# Designing a nanobody against MreB

The target is the rod shape-determining protein MreB from Gammaproteobacteria.

Target sequence: MIKKLFTEKLYVKITRNRFEIMKVSGDLAVEVVSPAEPFSTSRLLIGEFRLAERHLSDGIKKVLPKQFLKKSPEILMHPLEMIEGGLSEVEEKILREIALGTGAHKVEIWLGKELTPQEAAEKLENA

Starting nanobody, numbered sequentially: DVQLQASGGGSVQAGGSLRLSCVASQNISRFVLLGWYRQVPGSQRERVALIYLAQPYYAGSVEGRFTISRDNAKNSIYLQMNNLKPEDSAVYYCRALNDNDYWGQGTQVTVSS

Co-folded model of the target and the binder:
């Protein structure tokens, strides 16, 4: 109960070379990351694993209060590009690995329509 | 179906070295991600090192001390562990990932001070 009440929830939308990172627990906050050295290619959302993980991690730190950086967040990853015909299992697992590498203890992948903050929080709670 | 057999663990004093090996039952060139993870009882399994699209990546706690490598001819993945510390003690698991996610059975590393 108490652990769940203090767990931060993040909704991360991913397009080519871009993370939109939204805190959907408590007060809302958003950070957009689109680095000059791209982590995507024309065919892969994650072409440079280290760059993707580093930039996602740095962006997460900007939306979370400093005192909560010691708690592992929950992350909903929502790729919005390069998903025609669905996401392959290997692509899904790479996105999951990237999110886990930022320190998250729970990661879910969403492929449907863009979600409101409340809907994203609910997806994480029901997973 | 792929099987991974991990070996090379053991007991060593702090400052020592060990080399872990993981032999796959199929050609490892077909995997997108090859890696080593470790777990202490009561904790989540954590990433130690991985190779993704031919590039190695390391956890900060092991960078400069550990080296991941592969030998496609031997269907093997290695973890060279130098300057071992007591906090490196764990069960180490190899991983191979494509459309399926394969894990070795684990090999115990124990580092005594």
């Amino acid at each position: 109960m108490i652990k769940k009440l203090f767990t931060e929830k993040l909704y991360v939308k991913i397009t080519r070379n871009r993370f939109e990172i939204m805190k959907v627990s408590g007060d809302l906050a958003v950070e957009v990351v689109s680095p000059a050295e791209p982590f995507s290619t024309s065919r892969l959302l994650i072409g440079e694993f280290r760059l993707a993980e580093r930039h996602l991690s740095d962006g997460i730190k900007k939306v979370l209060p400093k005192q909560f950086l010691k708690k592992s967040p929950e992350i909903l990853m929502h790729p919005l590009e390069m998903i025609e015909g669905g996401l392959s299992e290997v692509e899904e697992k790479i996105l999951r690995e990237i999110a886990l590498g930022t320190g998250a203890h729970k990661v879910e992948i969403w492929l449907g329509k863009e979600l409101t903050p409340q809907e994203a929080a609910e997806k994480l709670e029901n997973a | 179906d792929v099987q991974l057999q991990a070996s090379g663990g053991g007991s060593v004093q702090a400052g020592g070295s060990l080399r872990l090996s993981c032999v796959a039952s199929q050609n490892i060139s077909r995997f997108v991600l090859l890696g080593w993870y470790r777990q202490v009882p009561g904790s989540q399994r954590e990433r130690v090192a991985l190779i993704y699209l031919a590039q190695p990546y390391y956890a900060g706690s092991v960078e400069g001390r550990f080296t991941i490598s592969r030998d496609n001819a031997k269907n093997s993945i290695y973890l060279q562990m130098n300057n071992l510390k007591p906090e490196d003690s764990a069960v180490y698991y190899c991983r191979a990932l494509n459309d399926n996610d394969y894990w070795g059975q684990g090999t115990q590393v124990t580092v005594s001070s």

All structures and binding outcomes here are computed rather than measured.

## CDR2 and the target surface around F49

Would L50E+Y57W+L97F change predicted binding from that of the starting parent sequence?

Result: Yes, it is far weaker, with no reliable pose. Binder L50 and Y57 originally pack against target F49, and binder L97 against target K93. A charge beside F49 or the larger rings may fit poorly, but no swap can be singled out.

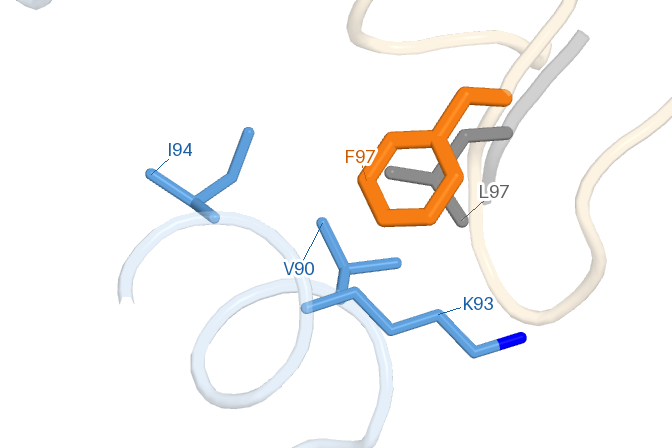
Binder L97F near target V90, K93 and I94, with old side chains gray, new ones orange and target residues blue. Here and below, any dashes link polar atoms that lie close in one sampled model; the text follows the consensus of the predictions, so the two can differ.

Would Y52F+N98F be worth keeping for predicted binding?

Result: No, it declines sharply, and the model cannot place the binder confidently. Binder Y52 hydrogen-bonds to the backbone of target I46, and phenylalanine lacks its hydroxyl. Binder N98 only grazes target V90, so a ring there might also crowd the interface.

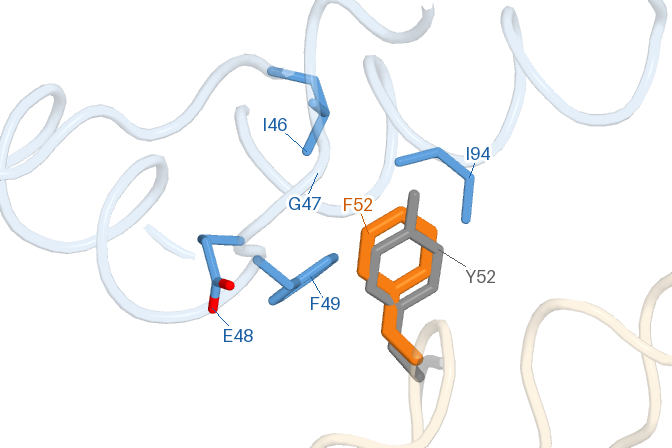
Binder Y52F near target I46, F49 and I94.

Tighter or looser predicted binding after R30D+A54E+Y57R?

Result: Much looser, without a dependable pose. Binder R30 and A54 have no stable target contacts to lose. Binder Y57 lies against target F49 and R50, where an arginine could meet repulsion, though the added acids may matter too.

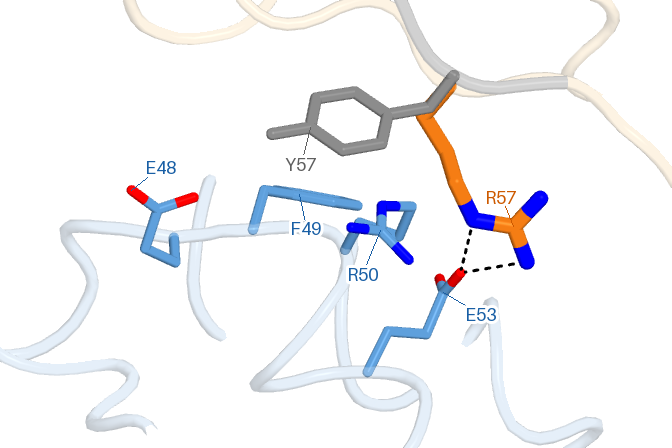
Binder Y57R near target F49, R50 and E53.

Up, down, or flat: predicted binding after P56I?

Result: Flat. Neither side chain holds a contact with the target. Nearby, binder Q55 gains a hydrogen bond to the backbone of target G47 and packs on target E48, while binder L53 leaves G47. The parent sequence stays.

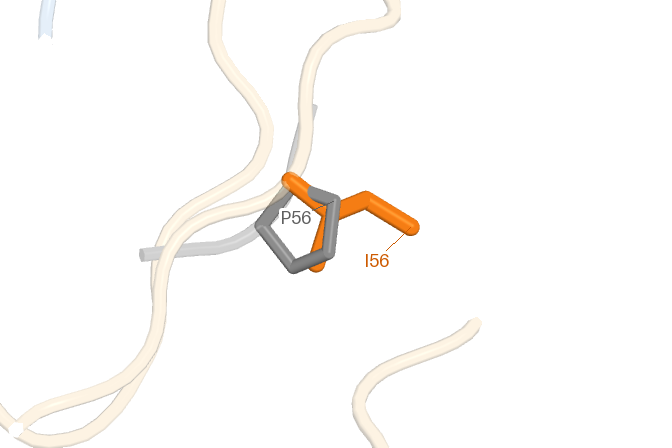
Binder P56I, with no target residue near enough to draw.

## CDR3 and the target helix around K93

What is the predicted verdict on D101W?

Result: Strongly detrimental, leaving no trustworthy pose. Binder D101 rests against target K93. This swap acts alone, which suggests that the bulky indole, or the loss of an acid near that lysine, is poorly tolerated.

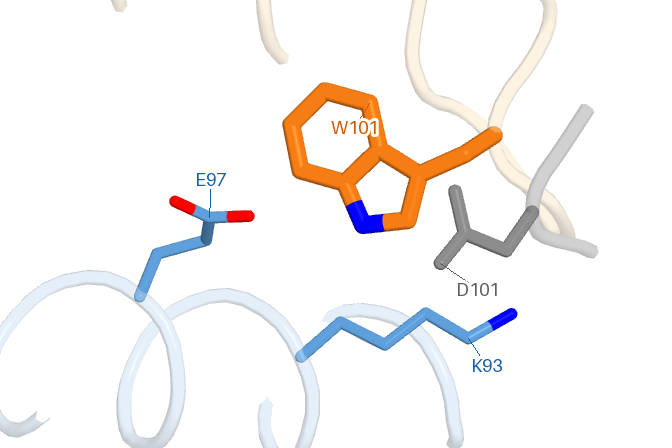
Binder D101W near target K93 and E97.

Would V32I+R95K+N98F alter the computed binding?

Result: Yes, it is much weaker, and the placement becomes uncertain. Binder V32 packs on target V90, and binder R95 forms a salt bridge with target E97. Those two swaps are conservative, and N98F appears in a second steep decline, making it a suspect without isolating it.

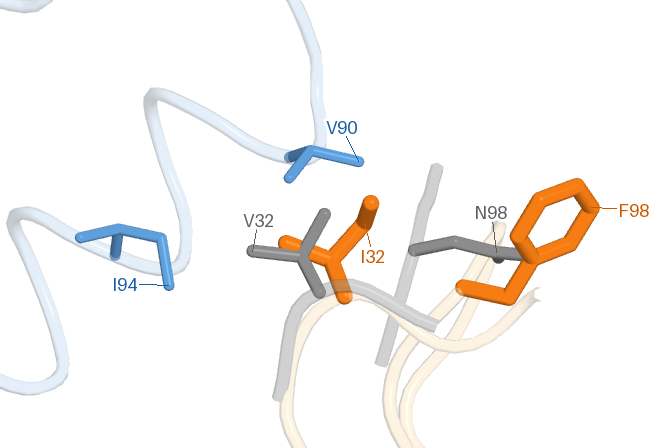
Binder V32I+N98F near target V90 and I94.

Would R95N be worth adopting, as modelled?

Result: Yes, binding improves. Binder position 95 trades its salt bridge with target E97 for a hydrogen bond to target K93, so removing a positive charge near that lysine may help. Binder L33 gains packing on K93, L53 on target L44, and L97 on target E89. Binder Y52 loses target F49, and binder D101 loses K93. This becomes the parent sequence.

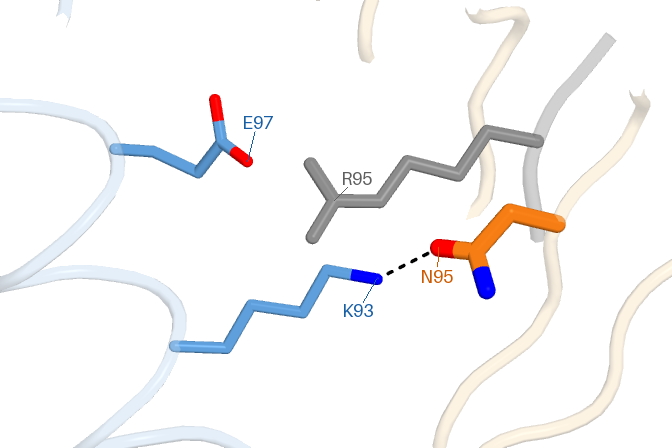
Binder R95N near target K93 and E97.

## The target's L44 loop and the helix around E89

Is binding expected to be tighter or looser after L53I+N95T+D99N?

Result: Far looser, with no settled pose. In the parent sequence, binder L53 packs on target L44 and G47, while binder D99 only brushes target E89. The shorter threonine might miss the hydrogen bond from binder N95 to target K93, but the causes cannot be separated.

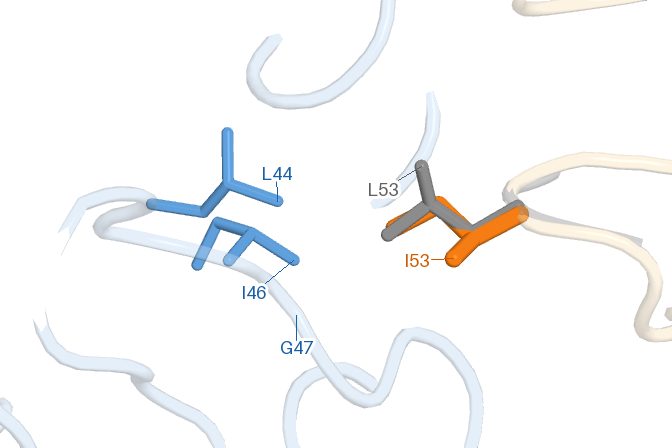
Binder L53I near target L44, I46 and G47, overlaid on the earlier design's pose.

Does computed binding go up, down, or stay flat after L50A+L53W?

Result: Down steeply, and no convincing complex emerges. Alanine removes most of the binder side chain that packs on target F49, while tryptophan adds bulk beside target L44 and G47. Either could disturb the fit.

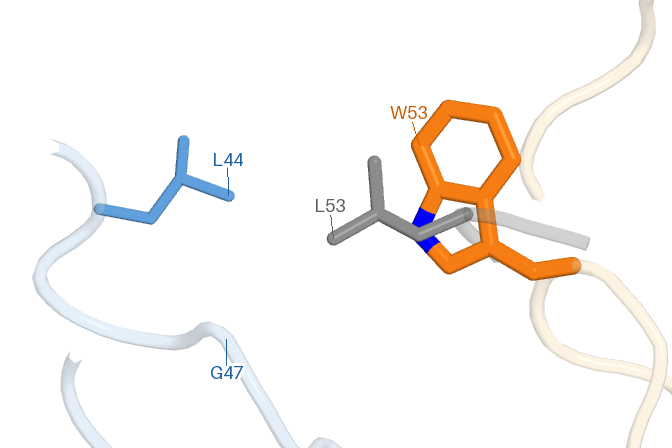
Binder L53W near target L44 and G47.

What is the model's verdict on L53T+L97Y?

Result: Very detrimental, with the pose unresolved. Threonine offers target L44 less nonpolar surface. Binder L97 sits against target E89, V90 and K93, and this second large drop involving a ring at 97 hints at limited room, though neither ring is tested alone.

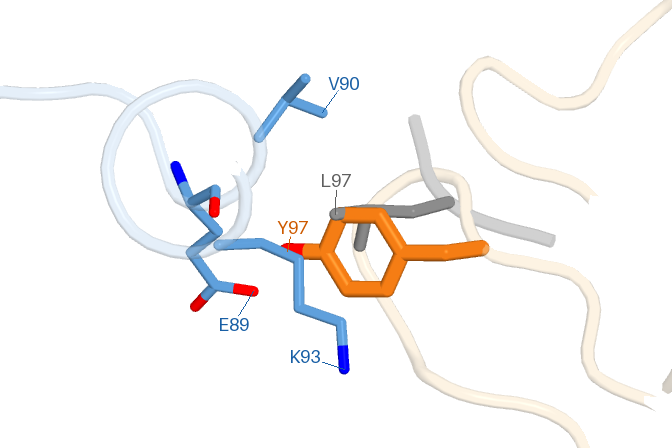
Binder L97Y near target E89, V90 and K93.

Would Y57V+L97D leave the binder binding any differently in the prediction?

Result: Yes, more strongly. Binder V57 still packs on target F49 and R50, so a ring seems unnecessary there. Binder D97 forms a salt bridge with target K93, despite lying near the like-charged target E89. Binder L33 gains target V90, Y52 regains target F49, and Q55 hydrogen-bonds to the backbone of target G47, while binder L53 loosens from target L44. The two swaps share the credit, and both enter the parent sequence.

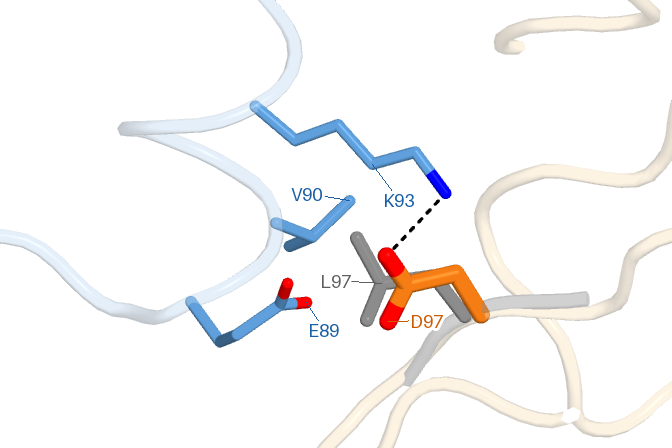
Binder L97D near target E89, V90 and K93.

## CDR1, CDR2 and the nonpolar patch around target I94

Would V32F+L33Q+D97P be worth keeping for modelled binding?

Result: No, it falls greatly, and the binder finds no clear position. Binder V32 and L33 together cover target V90, K93 and I94. The swaps enlarge the first, make the second polar and remove the acid that pairs with K93, all plausible costs.

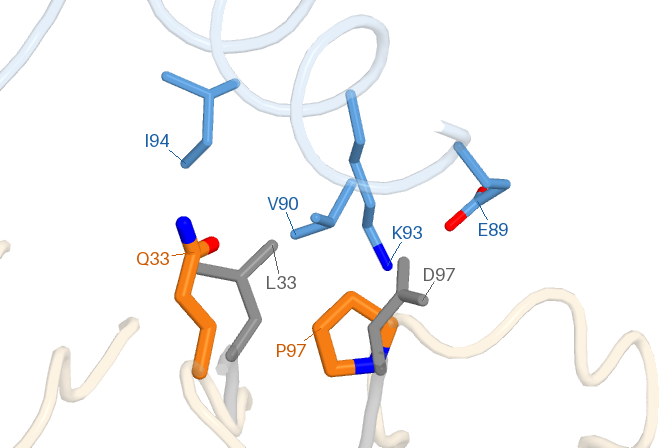
Binder L33Q+D97P near target V90, K93 and I94, overlaid on the earlier design's pose.

Tighter or looser in the model after L53F?

Result: Neither, really. Binder L53 now only skims target L44, I46 and G47. Phenylalanine packs on L44, but that contact apparently adds little, and the swap is not carried forward.

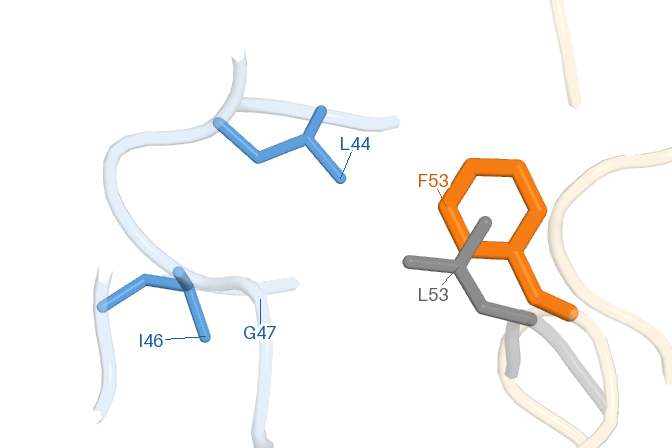
Binder L53F near target L44, I46 and G47.

Up, down, or flat: expected binding after Y52F+N98D?

Result: Down. Binder F52 keeps target F49 and I94 and gains G47, but loses both the packing and the backbone hydrogen bond with target I46. Both trials containing Y52F decline, which points toward the hydroxyl. However, binder D98, though barely in contact, also puts an acid near target E89.

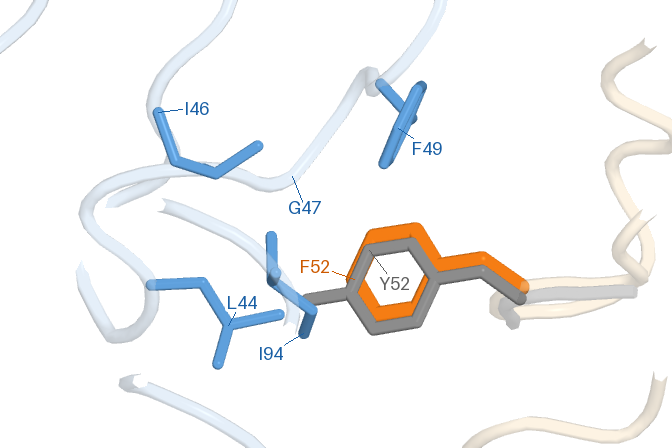
Binder Y52F near target I46, G47, F49 and I94.

What is the computed verdict on L33F+P56G?

Result: Detrimental. Binder F33 retains target K93 and I94 but exchanges V90 for E97, and binder R47 stops packing on target E97. Binder position 56 only grazes target R50 either way. The ring may fit less well, or glycine may make the loop too flexible.

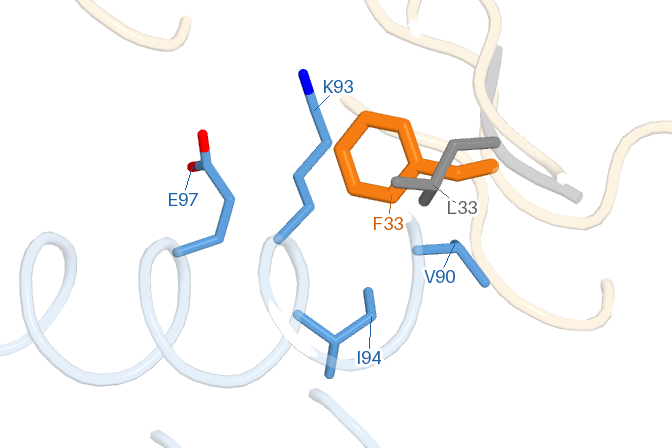
Binder L33F near target V90, K93, I94 and E97.

Would P56I+V57I+N95Y make a difference to predicted binding?

Result: Yes, it is stronger. Binder Y95 packs on target K93 in place of the asparagine's hydrogen bond, and binder Y37 gains a hydrogen bond to K93. Binder I57 keeps target F49 but drops R50, which binder I56 scarcely reaches. Binder D97 loses its salt bridge, Y52 its packing on target I46, and R47 its packing on target E97.

P56I alone was neutral in an earlier parent sequence, so the gain may come from binder positions 57 or 95. All three swaps are carried forward.

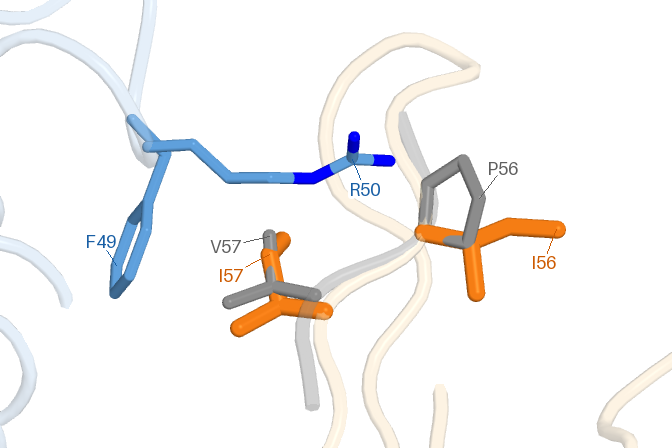
Binder V57I+P56I near target F49 and R50.

If L33G+L50V+I56R were adopted, would the prediction favor keeping it?

Result: No, binding declines heavily, with no credible pose. Glycine removes the binder side chain covering target V90 and I94. Valine shortens binder L50, which now packs on target E97, and arginine brings a positive charge near target R50. Any of these could contribute.

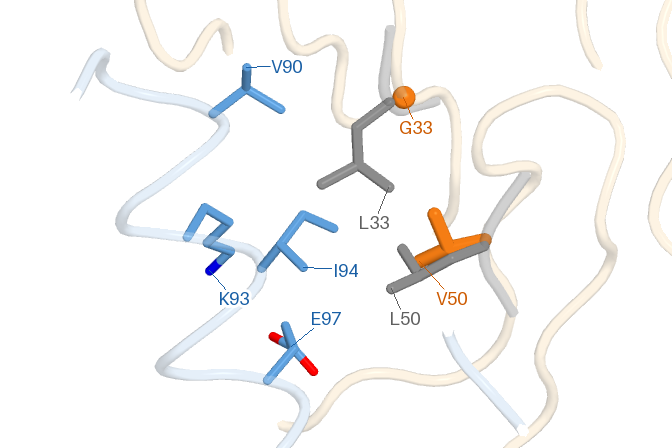
Binder L33G+L50V near target V90, I94 and E97, overlaid on the earlier design's pose.

## What the target asks of a binder

The best design carries P56I+Y57I+R95Y+L97D relative to the start. It is predicted to bind far better, with a confidently modelled interface.

Final sequence: DVQLQASGGGSVQAGGSLRLSCVASQNISRFVLLGWYRQVPGSQRERVALIYLAQIIYAGSVEGRFTISRDNAKNSIYLQMNNLKPEDSAVYYCYADNDNDYWGQGTQVTVSS

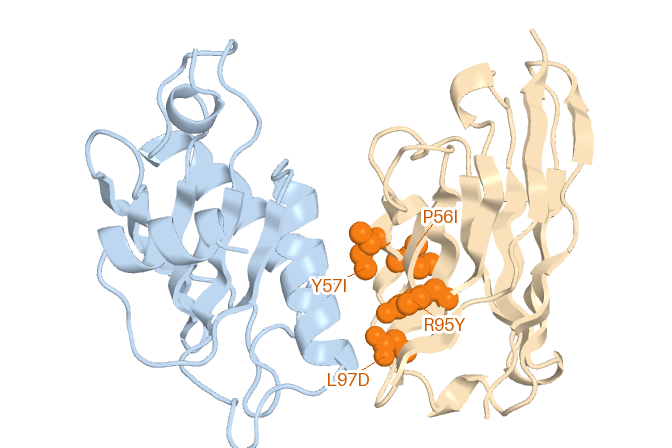
The final complex, with the target pale blue, the binder pale orange and the changed side chains as orange spheres.

The predictions favor moderately sized aliphatic side chains on the target's nonpolar surface: binder V32 and L33 over target V90 and I94, and valine or isoleucine at binder 57 against target F49. They also favor keeping binder L50 and Y52, the latter hydrogen-bonded to the backbone of target I46, although neither is swapped alone.

Around target K93, the predictions prefer a neutral asparagine or tyrosine at binder 95 to arginine, and they accommodate aspartate at binder 97 even without its salt bridge. The untested framework residues also carry the modelled interface: binder Y37 hydrogen-bonds to target K93 and E97, and binder R47 forms salt bridges with target E53 and E97.

The clearest swap to avoid is tryptophan at binder 101. Rings at binder 97 or 98, and replacements for L33, appear only in combinations predicted to bind more weakly, so they call for caution. Binder positions 53 and 56 each tolerate a different nonpolar side chain, with no predicted gain from that swap alone.